Target, a GntR family transcriptional repressor for the pyruvate dehydrogenase complex from Longimicrobium: MEDRPGRVQRQSLSDELAQRVRRLIQQRDLQPGDRLPSILRLARDFGVAPPTVREALRKLEMLGVVDIRHGLGVFVGSDSDPLLVRNPFEGAPGARMLLDLVDARISIEPTCVALAAENATPAQLAALGALLDRAEEALPAAEAALNEANLGFHREIARASGNLVLHQLLDALGTAMRQEQRIVNHTRPLRERFHAEHLAILRALEQRDPAQAVERMRTHLEGVRQALLTAGSPDINPT

Starting minibinder, 70 residues: GPLSLAELMALYEEYEEEFMAALEEYDELAEDPDGDPEEVREIARIMFALGDVMEALEEEMEELMEEERQ

Structure prediction before any mutation:
Amino acid sequence: MEDRPGRVQRQSLSDELAQRVRRLIQQRDLQPGDRLPSILRLARDFGVAPPTVREALRKLEMLGVVDIRHGLGVFVGSDSDPLLVRNPFEGAPGARMLLDLVDARISIEPTCVALAAENATPAQLAALGALLDRAEEALPAAEAALNEANLGFHREIARASGNLVLHQLLDALGTAMRQEQRIVNHTRPLRERFHAEHLAILRALEQRDPAQAVERMRTHLEGVRQALLTAGSPDINPT
Amino acid sequence: GPLSLAELMALYEEYEEEFMAALEEYDELAEDPDGDPEEVREIARIMFALGDVMEALEEEMEELMEEERQ
Repeated sequence: MEDRPGRVQRQSLSDELAQRVRRLIQQRDLQPGDRLPSILRLARDFGVAPPTVREALRKLEMLGVVDIRHGLGVFVGSDSDPLLVRNPFEGAPGARMLLDLVDARISIEPTCVALAAENATPAQLAALGALLDRAEEALPAAEAALNEANLGFHREIARASGNLVLHQLLDALGTAMRQEQRIVNHTRPLRERFHAEHLAILRALEQRDPAQAVERMRTHLEGVRQALLTAGSPDINPT
Repeated sequence: GPLSLAELMALYEEYEEEFMAALEEYDELAEDPDGDPEEVREIARIMFALGDVMEALEEEMEELMEEERQ
């Protein structure tokens, strides 16, 4: 099947924008986690319409180059540097890869939370509390804000562990974790249950109880795993 | 009356400047071993509120741009 003359522009525009964003990151020496210019600023600078920029940024997020944080903006992603570990979740992960993600989280996050129980400063515990306050505010209706606050909670625990490598690993999983969050928080009983579990984890951190924090994190992540398995079987969802 | 696209963009940039200042303060306080927990909570609340305003402005600008393309 041959392309018509002129069709290269549609495909190459997304690729061109991706390259220009990578060059911007390099030229300004932006690091993973740094904020990129707004979509409107990028649209103006690149001479394209804002919806075109959004589409390009979604493609870059699938590649791990940027991290779109609902309500906070667009940030440099963990895979923006070619020397970083490549994100195995490029594209939309299927159900099997989301289960593999949770299994990886079960291997990593209990260690993060054990270390955070010992190492988190009072300021870091307050930051975790602020994320759960944001999540609680979003429980009734705001799925995207809830999912971003929940992701931030797990990421900030990894930061509070004091282990830079564990923090970077959790950051690398962020895009796939967003998709996981959307699935498991779809029903209100599930998102309320998981929020209560997050509050229980924070309480264990505040009490400086690593064993309880580990137990609560493992139980929480196994619940996430079960929710993903249930979502793969639509006939068990009520009407 | 309703704000023009240029006015919305200018307002967005003003909020973006305030948001970036709040985010920087939040990061500094959260990473400071002696950081005041109450200040972290307050700046986080402010940062999230600013982000919500920016998102609402983005949605309004996108709607206006779609109308102009029609």

The binder's two helices initially spanned two target patches, one around Ser38, Leu40, Arg44 and Arg54, the other running from Pro122 to Arg134, with Arg159 alongside. All structures and binding changes came from computer prediction, not from experiment. Each step made swaps in the baseline, the best binder so far.

## Step 1

Glu16Ala/Arg41Pro/Glu66Ala was disfavored by the calculation, and the variant could not be placed reliably. Binder Arg41 had lain against target Gly129 and paired with Asp133. Proline carries no charge and may have disrupted the second helix.

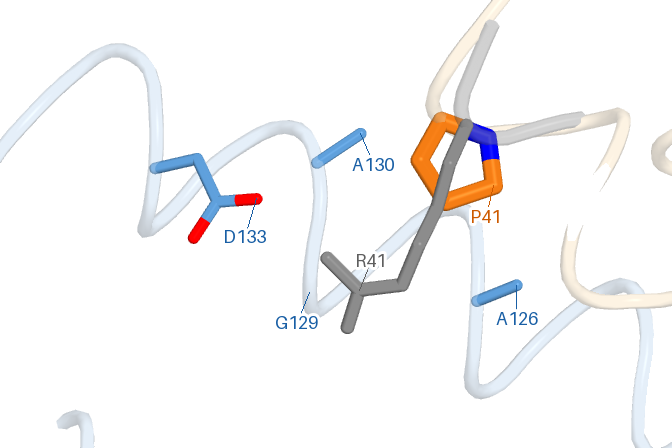
Arg41Pro on the earlier pose near target Gly129 and Asp133, with the old side chain gray, the new one orange and target residues blue. The close-ups each come from a single predicted structure, whose polar contacts are dashed; the text goes by what most predictions agree on, which may be fewer bonds.

## Step 2

Phe19Tyr/Glu31Ala/Glu66Trp was computed to be unfavorable, leaving the binding mode uncertain. Alanine could not keep binder Glu31's salt bridge to target Arg159, a possible cause, since the other two positions had made little or no contact.

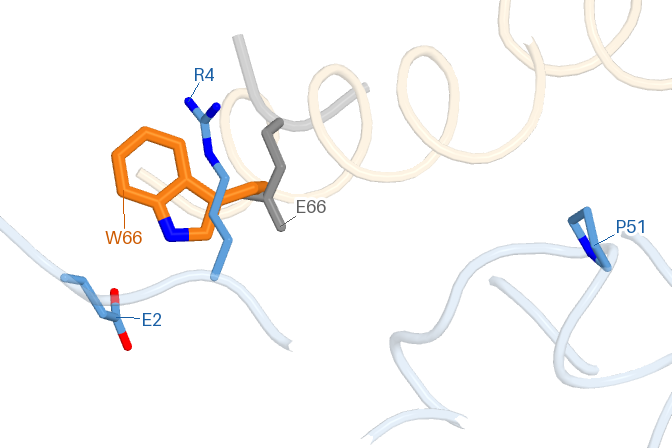
Glu66Trp with target Glu2, Arg4 and Pro51.

## Step 3

With Leu23Phe/Tyr26Arg, predicted binding was weaker and no dependable pose emerged. Binder Tyr26 had rested on target Ala127, a small nonpolar surface probably ill suited to arginine. Binder Leu23 had lacked a steady partner.

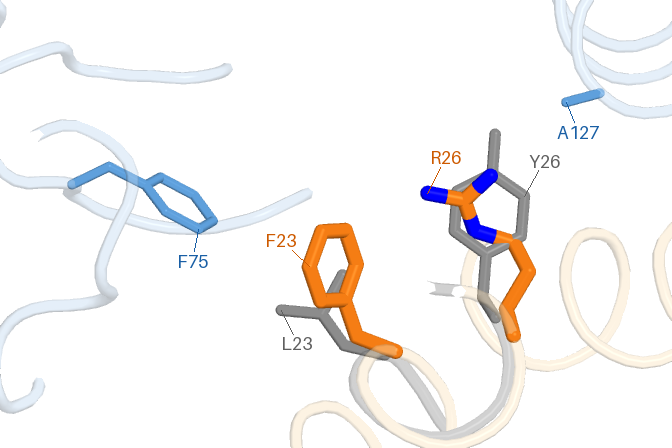
Tyr26Arg and Leu23Phe on the earlier pose, with target Phe75 and Ala127.

## Step 4

Tyr12Arg/Glu62Arg was disfavored by the calculation, with no clear placement. The binder lost the ring that had met target Ser38 and gained positive charge, which this arginine-rich site may have repelled.

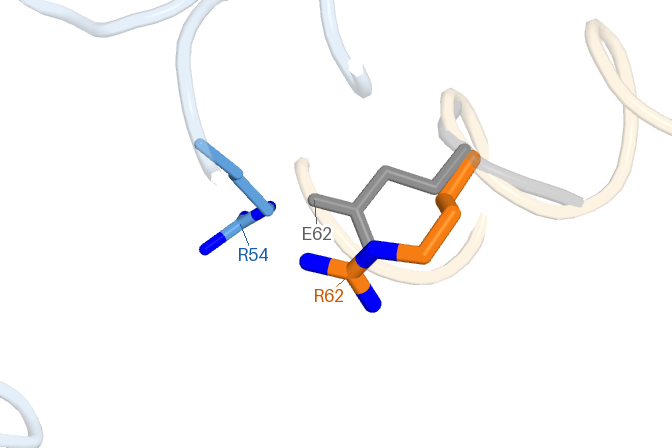
Glu62Arg on the earlier pose, with target Arg54.

## Step 5

Predicted binding was weaker for Arg41Glu/Glu58Tyr/Glu62Gln, and its position was unresolved. The swaps removed the charges that had paired binder Arg41 with target Asp133 and binder Glu58 with target Arg54. Either loss could have contributed.

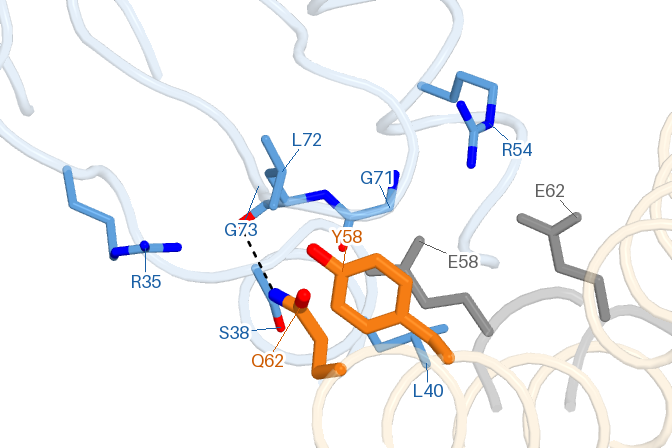
Glu58Tyr and Glu62Gln with target residues including Leu40 and Arg54.

## Step 6

Glu31Trp/Pro37Phe/Met54Ala was computed to be unfavorable and gave no trustworthy pose. Bulky rings replaced both the acid facing target Arg159 and the compact proline against target Pro122. Binder Met54 had only grazed target Arg35.

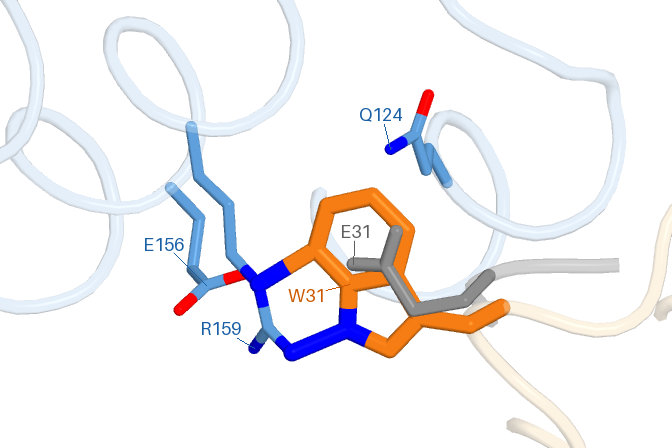
Glu31Trp with target Gln124, Glu156 and Arg159.

## Step 7

The calculation disfavored Glu16Ser/Pro37Ile/Met61Ser and could not settle on a placement. Only binder Pro37 had made a firm contact, with target Pro122. Proline also suits the start of a helix, so isoleucine may have altered the local backbone.

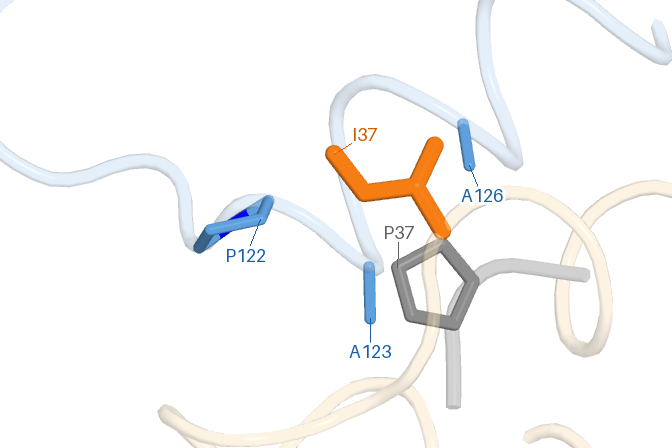
Pro37Ile with target Pro122, Ala123 and Ala126.

## Step 8

Tyr12Phe/Glu31Arg/Met61Arg gave weaker predicted binding and an uncertain pose. Binder position 12 kept a ring but lost its hydroxyl. At position 31, a positive charge replaced the partner of target Arg159, plausibly turning attraction into repulsion.

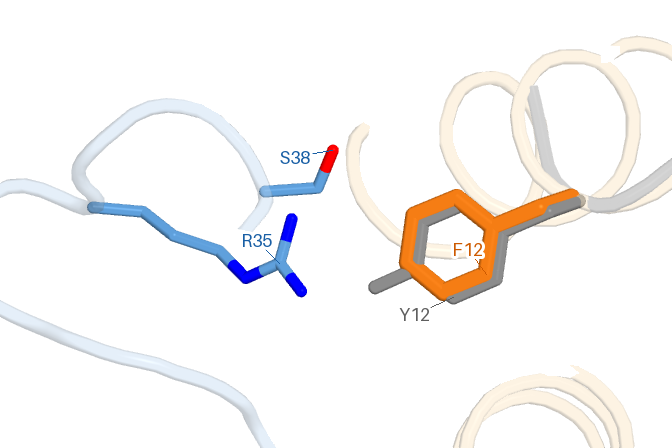
Tyr12Phe on the earlier pose, with target Arg35 and Ser38.

## Step 9

Arg41Tyr/Phe48Thr was computed to be unfavorable, again without a reliable placement. Besides giving up the salt bridge to target Asp133, the binder lost the ring that had covered target Leu131 and Arg134. Threonine was probably too small to substitute.

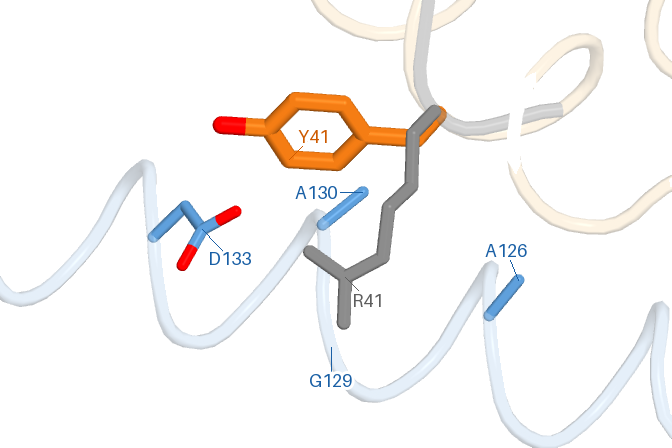
Arg41Tyr on the earlier pose, with target Ala126, Gly129, Ala130 and Asp133.

## Step 10

Met20Tyr/Pro37Glu/Glu62Asp was disfavored by the calculation, its binding mode unclear. Only binder Pro37 had held a steady contact, and a charged replacement may have suited nonpolar target Pro122 poorly. So many unresolved variants suggested that the starting pose was itself fragile.

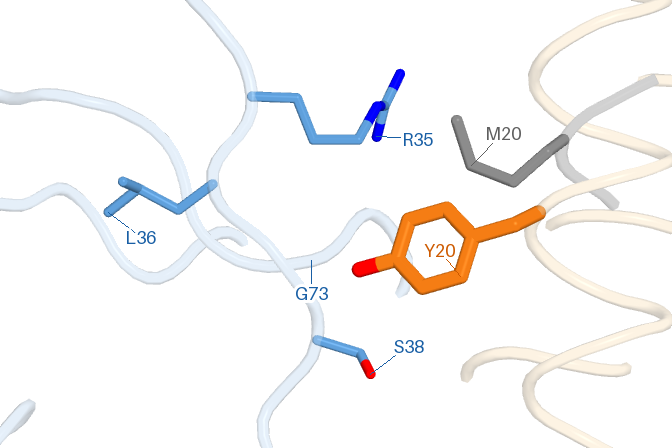
Met20Tyr with target Arg35, Leu36, Ser38 and Gly73.

## Step 11

With Tyr26Phe/Asp27Glu/Ala30Ile, predicted binding was much stronger, and all three swaps entered the baseline. Binder Phe26 stayed on target Ala127. Glu27, longer than the unengaged aspartate, reached target Arg159 for a salt bridge, despite lying near the like-charged target Glu156. Where binder Ala30 had only brushed the surface, Ile30 leaned on target Arg159 and made a backbone hydrogen bond with Gln124.

The pose shifted, and binder Arg41 lost target Gly129 and Asp133, so those contacts appeared dispensable. A closer fit around Arg159 likely helped, though no single swap could be credited.

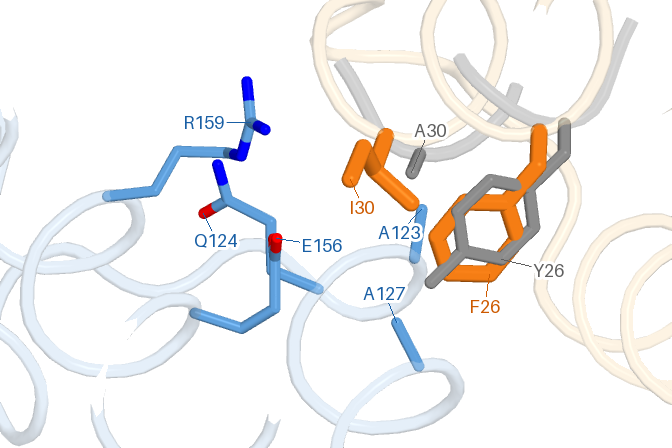
Ala30Ile and Tyr26Phe with target Ala123, Gln124, Ala127, Glu156 and Arg159.

## Step 12

Ile30Met/Glu58His was strongly disfavored by the calculation. Binder Met30 kept isoleucine's contacts and spread onto target Ala127. His58, replacing a glutamate then without a steady partner, met target Arg10 and Pro51 and hydrogen-bonded to Thr52.

The pose moved, drawing the first helix toward target Pro51 and Arg54, while binder Met9 left target Leu40 and binder Glu13 left target Arg44. The new contacts apparently did not compensate.

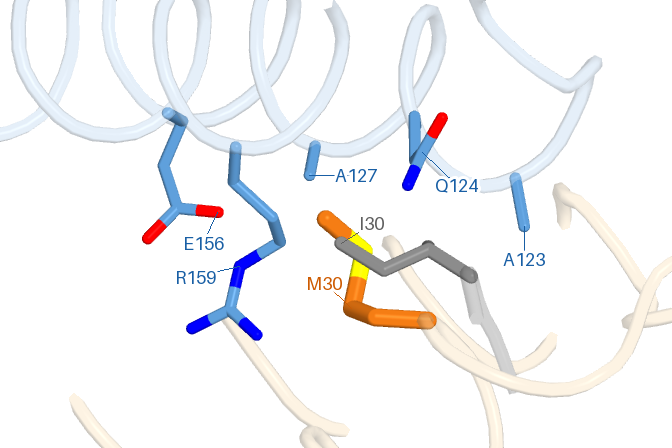
Ile30Met with target Gln124, Ala127 and Arg159.

## Step 13

Phe19His/Leu23Met was computed to be favorable and became the baseline. Neither old side chain had held a steady contact. Binder His19 hydrogen-bonded to the backbone of target Gly71, which phenylalanine's ring cannot do, and rested against Leu72. Flexible binder Met23 reached target Arg35, Leu72 and Phe75. Together they probably anchored the middle of the first helix.

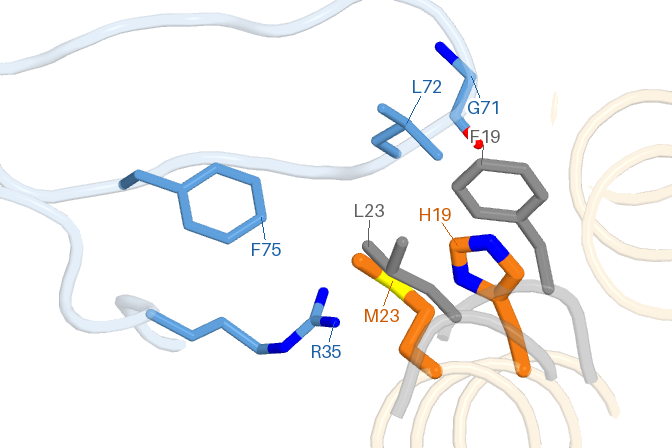
Phe19His and Leu23Met with target Arg35, Gly71, Leu72 and Phe75.

## Step 14

Predicted binding was far weaker for Phe48Ile/Glu58Asp, and the pose became unreliable. Binder Phe48 had lain against target Arg134, and binder Glu58 had paired with target Arg54 in this baseline. Isoleucine lacks a flat aromatic face and aspartate has less reach, so either could have been responsible.

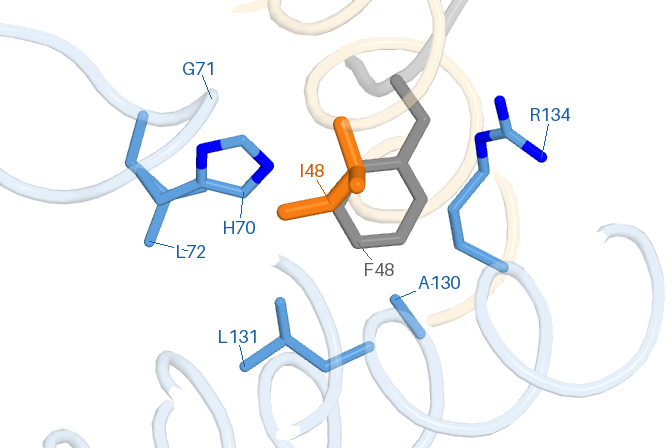
Phe48Ile with target residues including Leu131 and Arg134.

## Step 15

Tyr12Met/Pro37Val/Glu55Arg was computed to be highly unfavorable. Binder Met12 lost tyrosine's contact with target Leu40, and Arg55 only skimmed target His70, to which glutamate had hydrogen-bonded. Binder Val37 kept target Pro122 and added Ala126, but binder Arg41 lost that same alanine. The losses at positions 12 and 55 offered the likeliest explanation.

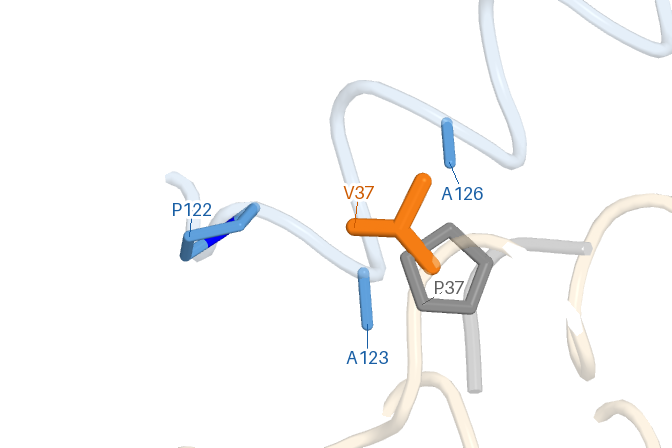
Pro37Val with target Pro122, Ala123 and Ala126.

## Step 16

The calculation favored Met20Ile/Met61Val, and both swaps were carried forward. Binder Ile20 still touched target Arg35, and Val61 still touched target Leu40, so their own contacts did not explain the gain.

The branched side chains may have let the helices settle differently. Binder Glu16 gained a salt bridge to target Arg41, while binder Glu58 and Glu62 reached target Leu40 and Pro50, respectively. Binder Glu55 fitted less closely against target His70.

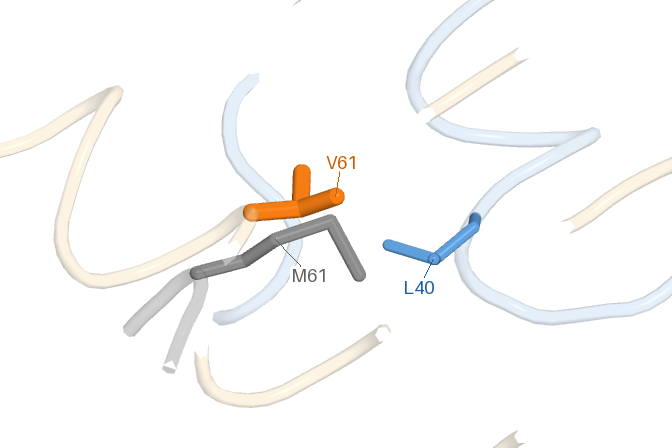
Met61Val with target Leu40.

## Step 17

Tyr12Met/Met23Asp led to weaker predicted binding. Binder Met12 kept target Leu40 but lost Ser38. Binder Asp23 formed a salt bridge with target Arg35 while giving up Leu72 and Phe75.

Binder Glu16 and Glu55 gained contact with target Ser38 and His70, but binder Glu58, Val61 and Glu62 slipped off target Leu40 and Pro50. The new charge pair seemingly could not replace the lost nonpolar contact.

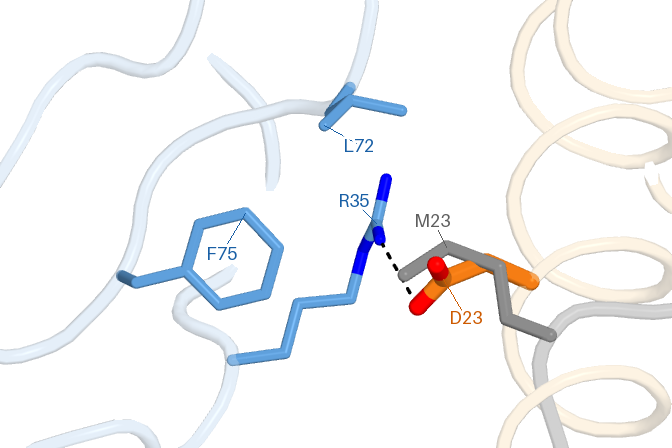
Met23Asp with target Arg35, Leu72 and Phe75.

## Final design

The best design came from step 16 and carried Phe19His/Met20Ile/Leu23Met/Tyr26Phe/Asp27Glu/Ala30Ile/Met61Val. Its predicted binding was much stronger than the starting design's, with a confidently modelled interface.

Final sequence: GPLSLAELMALYEEYEEEHIAAMEEFEELIEDPDGDPEEVREIARIMFALGDVMEALEEEVEELMEEERQ

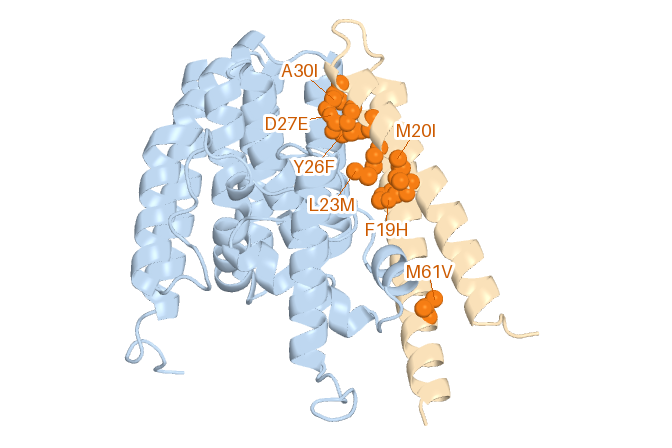
The final complex, target pale blue and binder pale orange, with side chains that differ from the start as orange spheres.

## What the predictions favored

The predictions favored acids facing the target's arginines: binder Glu13 at Arg44, Glu16 at Arg41, Glu27 and Glu31 at Arg159, Asp52 at Arg134 and Glu62 at Arg54. Binder His19 and Glu55 supplied hydrogen bonds to target Gly71 and His70.

Nonpolar contacts carried much of the rest. Binder Met9, Tyr12 and Val61 surrounded target Leu40, while binder Met23 and Met47 covered target Leu72, with Met23 also reaching Phe75. Binder Phe26, Pro37 and Val40 lay along the target helix from Pro122 to Ala127. Binder Ile20, Ile30 and Phe48 rested against target Arg35, Arg159 and Arg134, respectively.

Disfavored variants added arginine to the binder, put charge at positions 23 or 26, or replaced Tyr12, Glu31, Pro37, Phe48 or Glu58. Since swaps always came in groups, these cautions remained inferences. Extra contacts were not favored when they came at the expense of those around target Leu40.